The starting design was a nanobody modeled against a cadherin domain-containing protein from unclassified Caudoviricetes. All structures and binding effects described here were computed, not measured.

Target sequence: MSRLQTRPKIGLKFNLSKLGTKAVYSGAIIALSNSSVAESALVGATIGSLSVYGGRGTYVFTISEDLDDKFVISGSSLNLENTVDFETKTSHSVTIRASNGVDHFVERNFVIAVTDVVE

Starting nanobody: QVQLVESGGGVVQPGRSLRLSCAASGFIISNRNMGWYRQAPGKQRELVASIYSGDGETNYADSVKGRFTISRDNSKNTMYLQMNSLKPEDTAVYYCAKIISYYTGRASYWGQGTQVTVSS

Modelled complex:
């Protein structure tokens, strides 16, 4: 078990959605153009492009959780920061935060599959 | 070859200020979520301030809000912690690190730490 209970948390995850009160889209969602990476991929390789559907304005992307420490975001691109190995772990989770810097943010968890490279 | 080096600690009287620096090499701090942690003797390491990659949104532990300010200088690849109105309770080794999880406070690339002692 992690040390969750012994450390103060900073940053909170929430998703703004409204029923019947405003003329706004309430289901903004983060999209990732590709959710797999070959085990042969080099550090720095682009995994996919991030975008927000149904949002308000321009969004900035960050990682709110990457427990395996595999990923980095550059602009709107999700890139590999550390090598992956299919035989060690076949997928890695990453939670992405998108914020418009004003009044809205949304988070989404992605599972990035590691593809086997047959020699 | 990733390295974080803290500096700027020292011994000061209560009510005084210090500015800590965290110089990074081997990666660009502006596209990572970064934090300042502290560990007092006999206590667990705690996150006191963080700065998001990109737009630089900041967060603070309640115990330091209004007294501490996290910032960065991207041209120097350096993060700072301005600590004002220091109290004896702020005595600790201060570390900078890359944040892995905002939910748990897990971090990587720990620096070696810099001692801050607040005493009369």
């Amino acid at each position: 078990m992690s040390r969750l209970q012994t450390r103060p948390k900073i940053g909170l995850k929430f998703n703004l959605s409204k029923l019947g009160t405003k003329a706004v889209y309430s289901g903004a969602i983060i999209a990732l153009s590709n959710s797999s990476v070959a085990e042969s991929a080099l550090v720095g390789a682009t995994i996919g492009s991030l975008s927000v559907y149904g949002g308000r304005g321009t969004y900035v992307f960050t990682i709110s959780e990457d427990l395996d420490d595999k990923f980095v975001i550059s602009g709107s691109s999700l890139n590999l920061e550390n090598t992956v190995d299919f035989e060690t772990k076949t997928s890695h989770s990453v939670t992405i935060r998108a914020s418009n810097g004003v009044d809205h943010f949304v988070e989404r968890n992605f599972v990035i599959a590691v593809t086997d490279v047959v020699e | 070859q990733v390295q974080l080096v803290e500096s700027g600690g020292g011994v000061v009287q209560p009510g005084r200020s210090l500015r800590l620096s965290c110089a990074a090499s081997g990666f660009i701090i502006s596209n990572r979520n970064m934090g300042w942690y502290r560990q007092a003797p006999g206590k667990q390491r705690e996150l006191v301030a963080s700065i998001y990659s990109g737009d630089g949104e900041t967060n603070y532990a309640d115990s330091v809000k209004g007294r501490f300010t996290i910032s960065r200088d991207n041209s120097k690849n350096t993060m700072y912690l301005q600590m004002n109105s220091l109290k004896p309770e702020d005595t600790a080794v201060y570390y900078c690190a890359k944040i892995i999880s905002y939910y748990t406070g897990r971090a990587s690339y720990w620096g070696q730490g810099t001692q801050v002692t607040v005493s009369s």

Numbering runs sequentially along each chain rather than by an antibody scheme. The binder's CDR3 lay along an acidic stretch of the target, with Ile100 and Tyr102 forming backbone hydrogen bonds to target Asp66 and Ser64. CDR1 met target Ile63, Val72 and Glu81, while CDR2 covered target Val60, Thr62 and Arg97. Each step changed the best design so far, called the parent.

## Step 1: Positions 32, 59 and 104

The modeled complex suggested that Arg32→Tyr/Asn59→Phe/Thr104→Val loosened binding. Tyr32 replaced a salt bridge to target Glu81 with a hydrogen bond, and binder Lys98 also lost its bridge to that residue. Positions 59 and 104 made little or no contact. Lost charge pairing was a plausible cause, although no change was isolated.

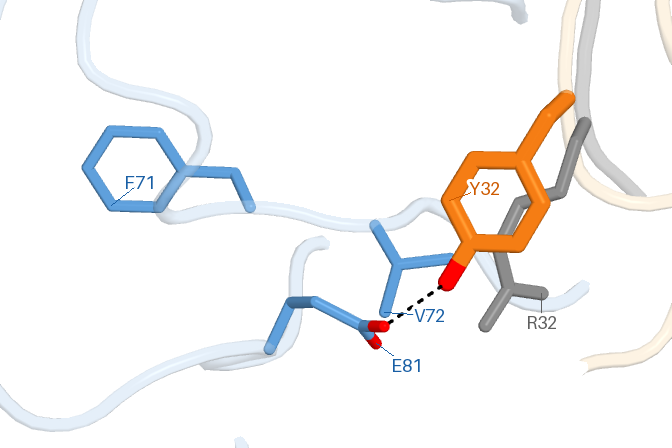
Arg32→Tyr beside target Val72 and Glu81, with the old side chain gray, the new one orange and target residues blue. Here and below, any dashes link polar atoms that lie close in one sampled model; the text follows the consensus of the predictions, so the two can differ.

## Step 2: Position 101

With Ser101→Tyr, binding was expected to decrease. The ring reached target Leu67 but gave up serine's hydrogen bond to target Glu65, and binder Tyr103 lost contacts, suggesting that bulk here disturbed the loop.

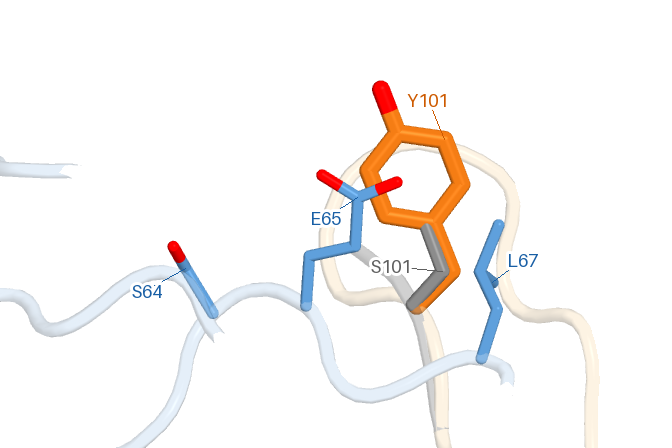
Ser101→Tyr with target Ser64, Glu65 and Leu67.

## Step 3: Position 108

The predicted effect of Ser108→His was favorable, and the change was carried forward. Histidine kept the hydrogen bond to target Asp69 and added packing against it, probably covering this loop residue better than serine could. Binder Tyr109 also gained a hydrogen bond to the same aspartate.

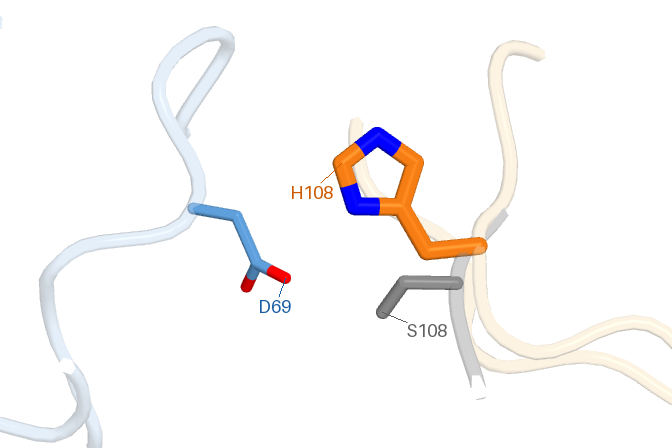
Ser108→His beside target Asp69.

## Step 4: Positions 32, 52 and 103

Swapping in Arg32→His/Tyr52→Gly/Tyr103→Thr gave a much weaker predicted binder. In the parent, Arg32 paired with target Glu81, Tyr52 rested on target Thr62 and Arg97, and Tyr103 hydrogen-bonded to target Glu107. The variant could not be placed reliably, leaving its contacts unknown.

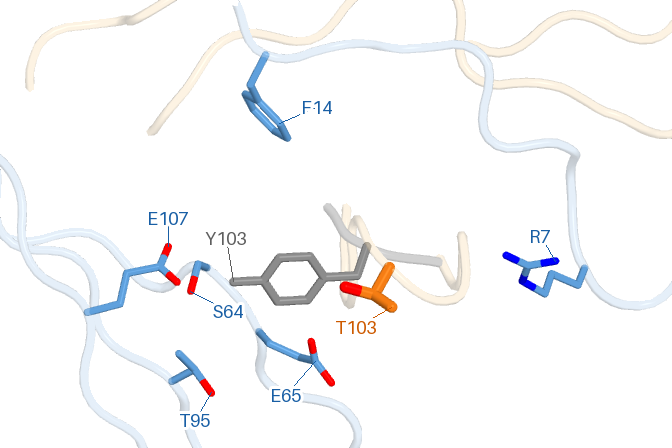
Tyr103→Thr with target Ser64, Glu65, Thr95 and Glu107.

## Step 5: Positions 32, 100 and 103

With Arg32→His/Ile100→Val/Tyr103→Thr applied, predicted binding was greatly reduced. Again no dependable pose emerged, this time with binder Tyr52 intact. The two changes shared with the previous step were suspects, but their effects could not be separated.

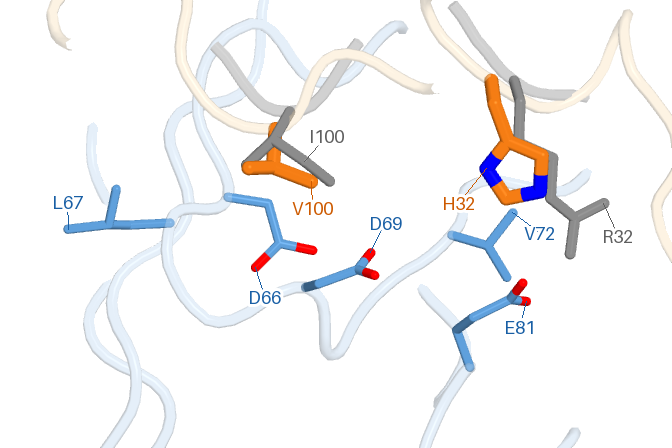
Ile100→Val and Arg32→His with target Asp66, Leu67, Asp69, Val72 and Glu81.

## Step 6: Position 52

Modeling indicated that Tyr52→Arg tightened binding, and this variant became the parent. Arginine hydrogen-bonded to target Thr62, where tyrosine had only packed, and still lay against target Arg97. Binder Arg106 also gained contact with target Leu67. These gains apparently outweighed the cost of bringing two positive charges together.

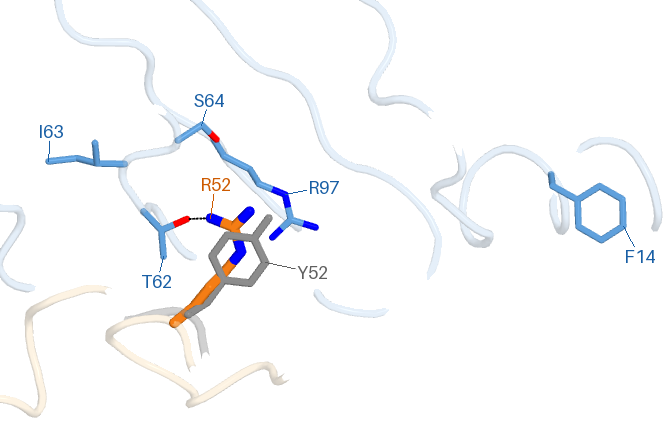
Tyr52→Arg with target Thr62 and Arg97.

## Step 7: Positions 100, 103 and 108

Once Ile100→Val/Tyr103→Lys/His108→Ser was introduced, binding was expected to fall sharply. Positions 100 and 108 kept their hydrogen bonds but stopped packing against target Asp69. Lys103 merely grazed target Glu65, where tyrosine had covered a broad patch.

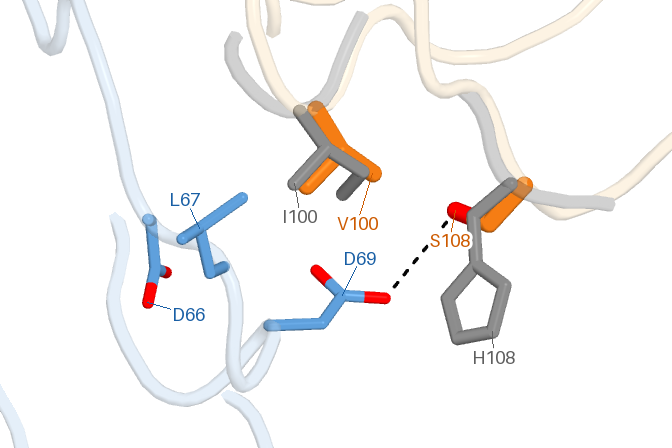
Ile100→Val and His108→Ser with target Asp66, Leu67 and Asp69.

## Step 8: Position 103

The computed effect of Tyr103→Lys alone was strongly unfavorable. Tyrosine had rested against target Arg3, Ser64, Glu65 and Thr95 and hydrogen-bonded to Glu107. Lysine held no lasting contact, and binder Tyr102 lost its backbone bond to target Ser64. Even near acidic residues, a flexible positive side chain seemed a poor substitute for the ring.

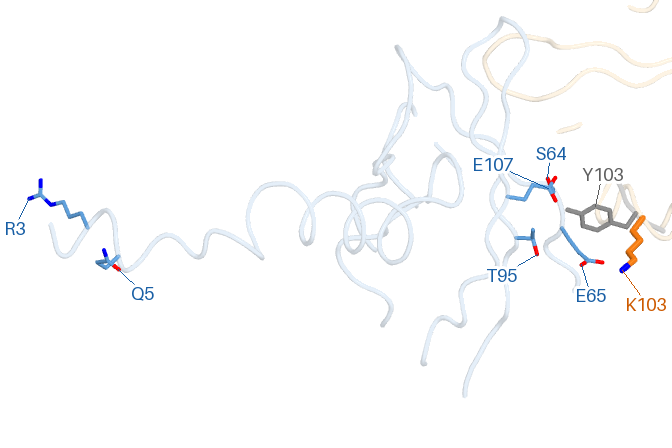
Tyr103→Lys with target Arg3, Ser64, Glu65, Thr95 and Glu107.

## Step 9: Position 101

Swapping Ser101→Tyr into the newer parent produced a much weaker binder in the model. As before, the hydrogen bond to target Glu65 gave way to contact with Leu67. The shifted pose also cost CDR2 its hydrogen bond to target Thr62 and its salt bridge to target Arg97.

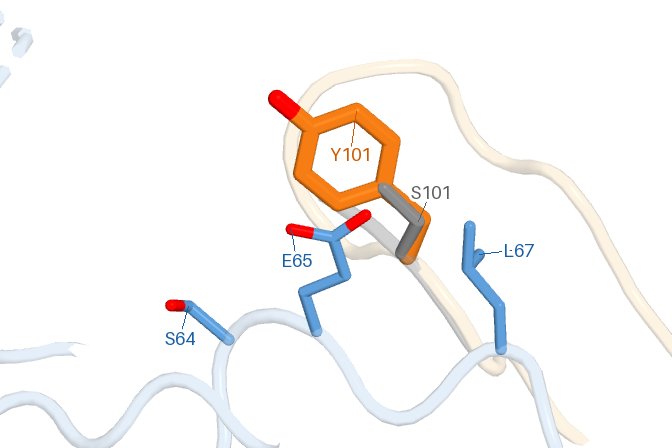
Ser101→Tyr beside target Ser64, Glu65 and Leu67.

## Step 10: Position 52

With Arg52→Asn in place, predicted binding was reduced. Asparagine touched target Thr62 without hydrogen-bonding to it and no longer met target Arg97, probably because it was too short to span both.

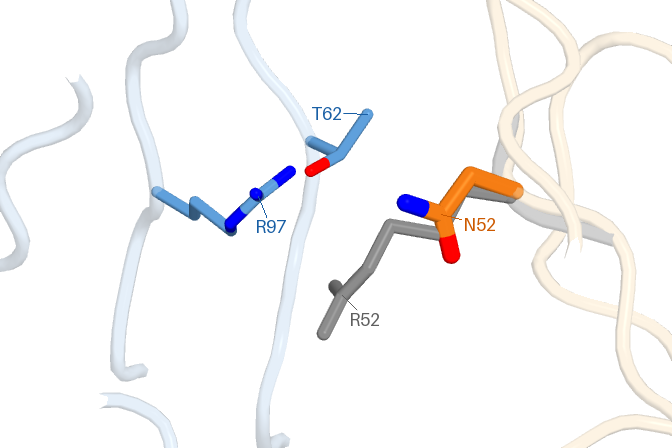
Arg52→Asn with target Thr62 and Arg97, the old binder superimposed on the new pose.

## Step 11: Position 103

The modeled complex suggested that Tyr103→Thr loosened binding considerably. Threonine only brushed target Arg3 and Glu65, and binder Tyr102 lost its hold on target Ser64. A hydroxyl on so short a side chain apparently could not reach target Glu107.

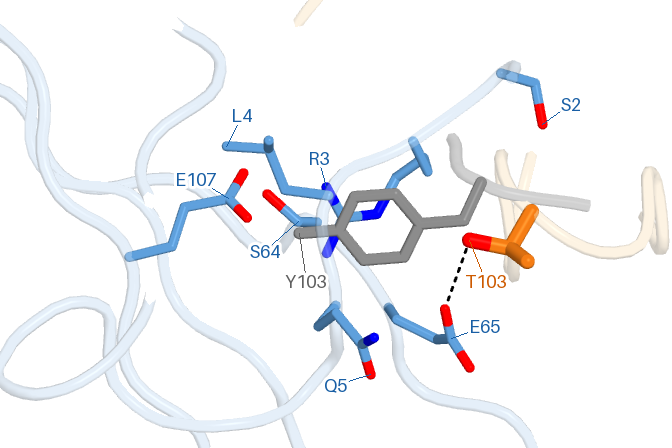
Tyr103→Thr with target Arg3, Ser64, Glu65 and Glu107.

## Step 12: Positions 53, 100 and 102

With Ser53→Gly/Ile100→Val/Tyr102→Leu, binding was expected to increase, and all three changes were kept. Their own contacts did not explain the gain: Val100 and Leu102 preserved the earlier packing and backbone bonds, and position 53 still only skimmed target Thr62. As the pose shifted, binder Asn31 gained a hydrogen bond to the backbone of target Ile73, and binder Tyr103 settled against target Glu107. This may have offset losses that included CDR2's polar links to target Thr62 and Arg97.

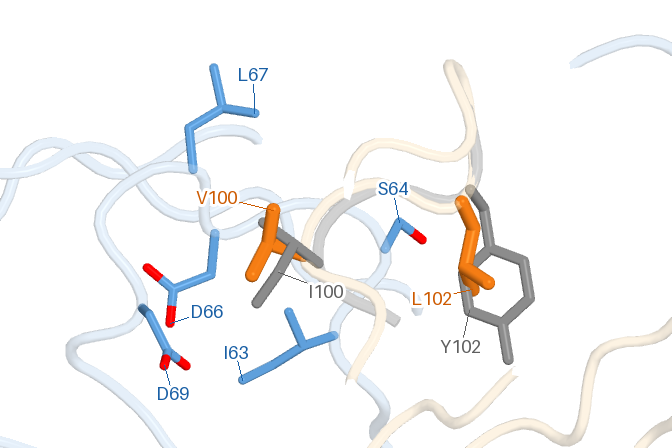
Ile100→Val and Tyr102→Leu with target Ser64, Asp66, Leu67 and Asp69.

## Step 13: Position 103

On this parent, Tyr103→Thr was predicted to be unfavorable, though less severely than before. Threonine lost all of tyrosine's steady contacts, but the neighboring backbone bond to target Ser64 survived, perhaps softening the penalty.

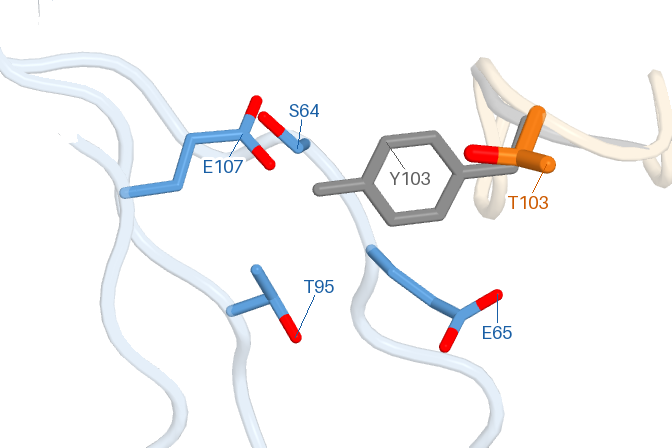
Tyr103→Thr beside target Ser64, Glu65, Thr95 and Glu107.

## Step 14: Position 101

Swapping in Ser101→Asn left a far weaker predicted binder. Asparagine retained a hydrogen bond to target Glu65 and added contact with Leu67, yet binder Tyr103 stopped packing against that glutamate, as in both Ser101→Tyr variants. Size therefore seemed a better explanation than hydrogen bonding alone.

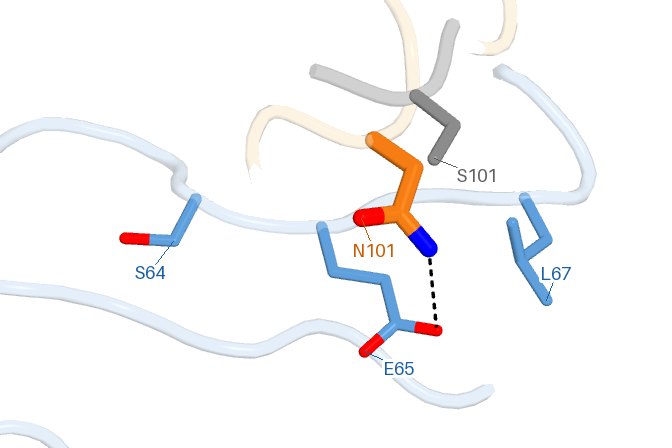
Ser101→Asn with target Ser64, Glu65 and Leu67.

## Step 15: Position 53

With Gly53→Asn applied, computed binding was reduced. Asparagine pressed against target Thr62, which glycine had scarcely met, but binder Asn31 lost its bond to target Ile73. The added side chain may have nudged CDR1 out of position.

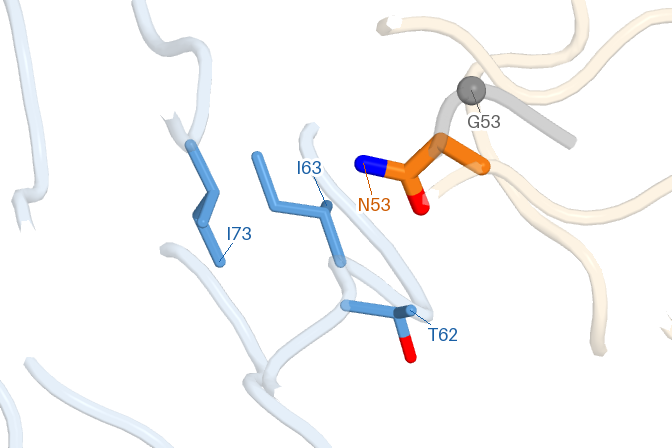
Gly53→Asn with target Thr62, Ile63 and Ile73.

## Step 16: Positions 32, 100 and 102

The model suggested that Arg32→Met/Val100→Ile/Leu102→Glu loosened binding. Positions 100 and 102 kept their contacts, and Met32 still lay against target Val72. However, both salt bridges to target Glu81 disappeared, as in step 1, along with the bond to target Ile73. Charge pairing was again implicated, though not isolated.

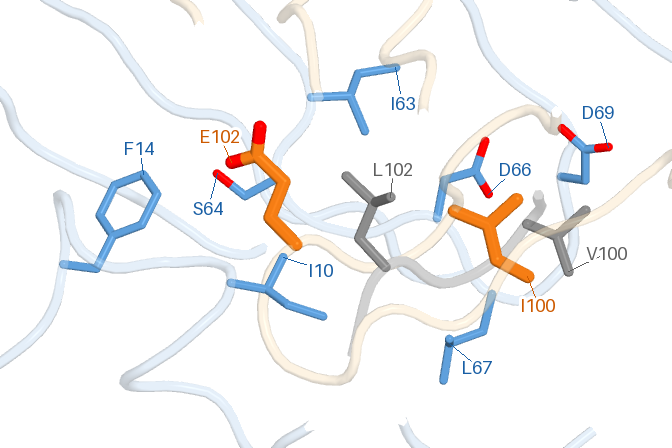
Val100→Ile and Leu102→Glu with target Ser64, Asp66, Leu67 and Asp69.

## What the predictions favored

The best design came from step 12 and carried Tyr52→Arg/Ser53→Gly/Ile100→Val/Tyr102→Leu/Ser108→His. It was predicted to bind far better than the starting nanobody, with a confidently modeled interface.

Final sequence: QVQLVESGGGVVQPGRSLRLSCAASGFIISNRNMGWYRQAPGKQRELVASIRGGDGETNYADSVKGRFTISRDNSKNTMYLQMNSLKPEDTAVYYCAKIVSLYTGRAHYWGQGTQVTVSS

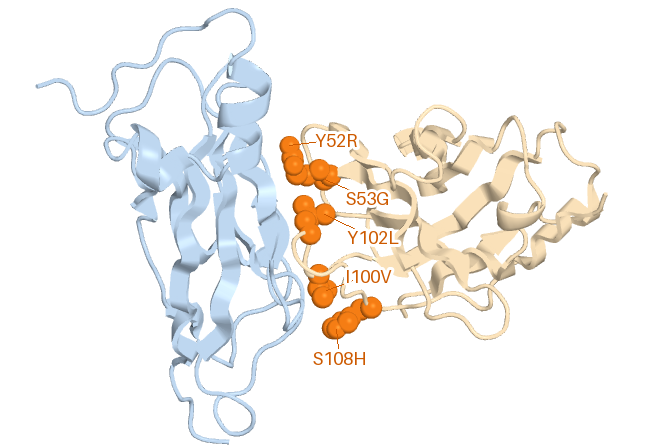
The final complex, with the target pale blue, the binder pale orange and side chains that differ from the start as orange spheres.

The predictions favored a CDR3 whose backbone paired with target Asp66 and Ser64 through positions 100 and 102, where valine and leucine were accommodated. The clearest side-chain preferences were a small serine at 101, against target Glu65, and a tyrosine at 103, reaching target Glu107. Histidine at 108 helped when introduced, although its contact with target Asp69 was not a steady feature of the final interface.

Around this core, the models favored positive Arg32 and Lys98 facing target Glu81, with Lys98 also bridging to target Asp69, a long arginine at 52, and glycine over asparagine at 53. They argued against enlarging position 101, removing the ring at 103, shortening 52 and, on the evidence of combined changes only, neutralizing 32.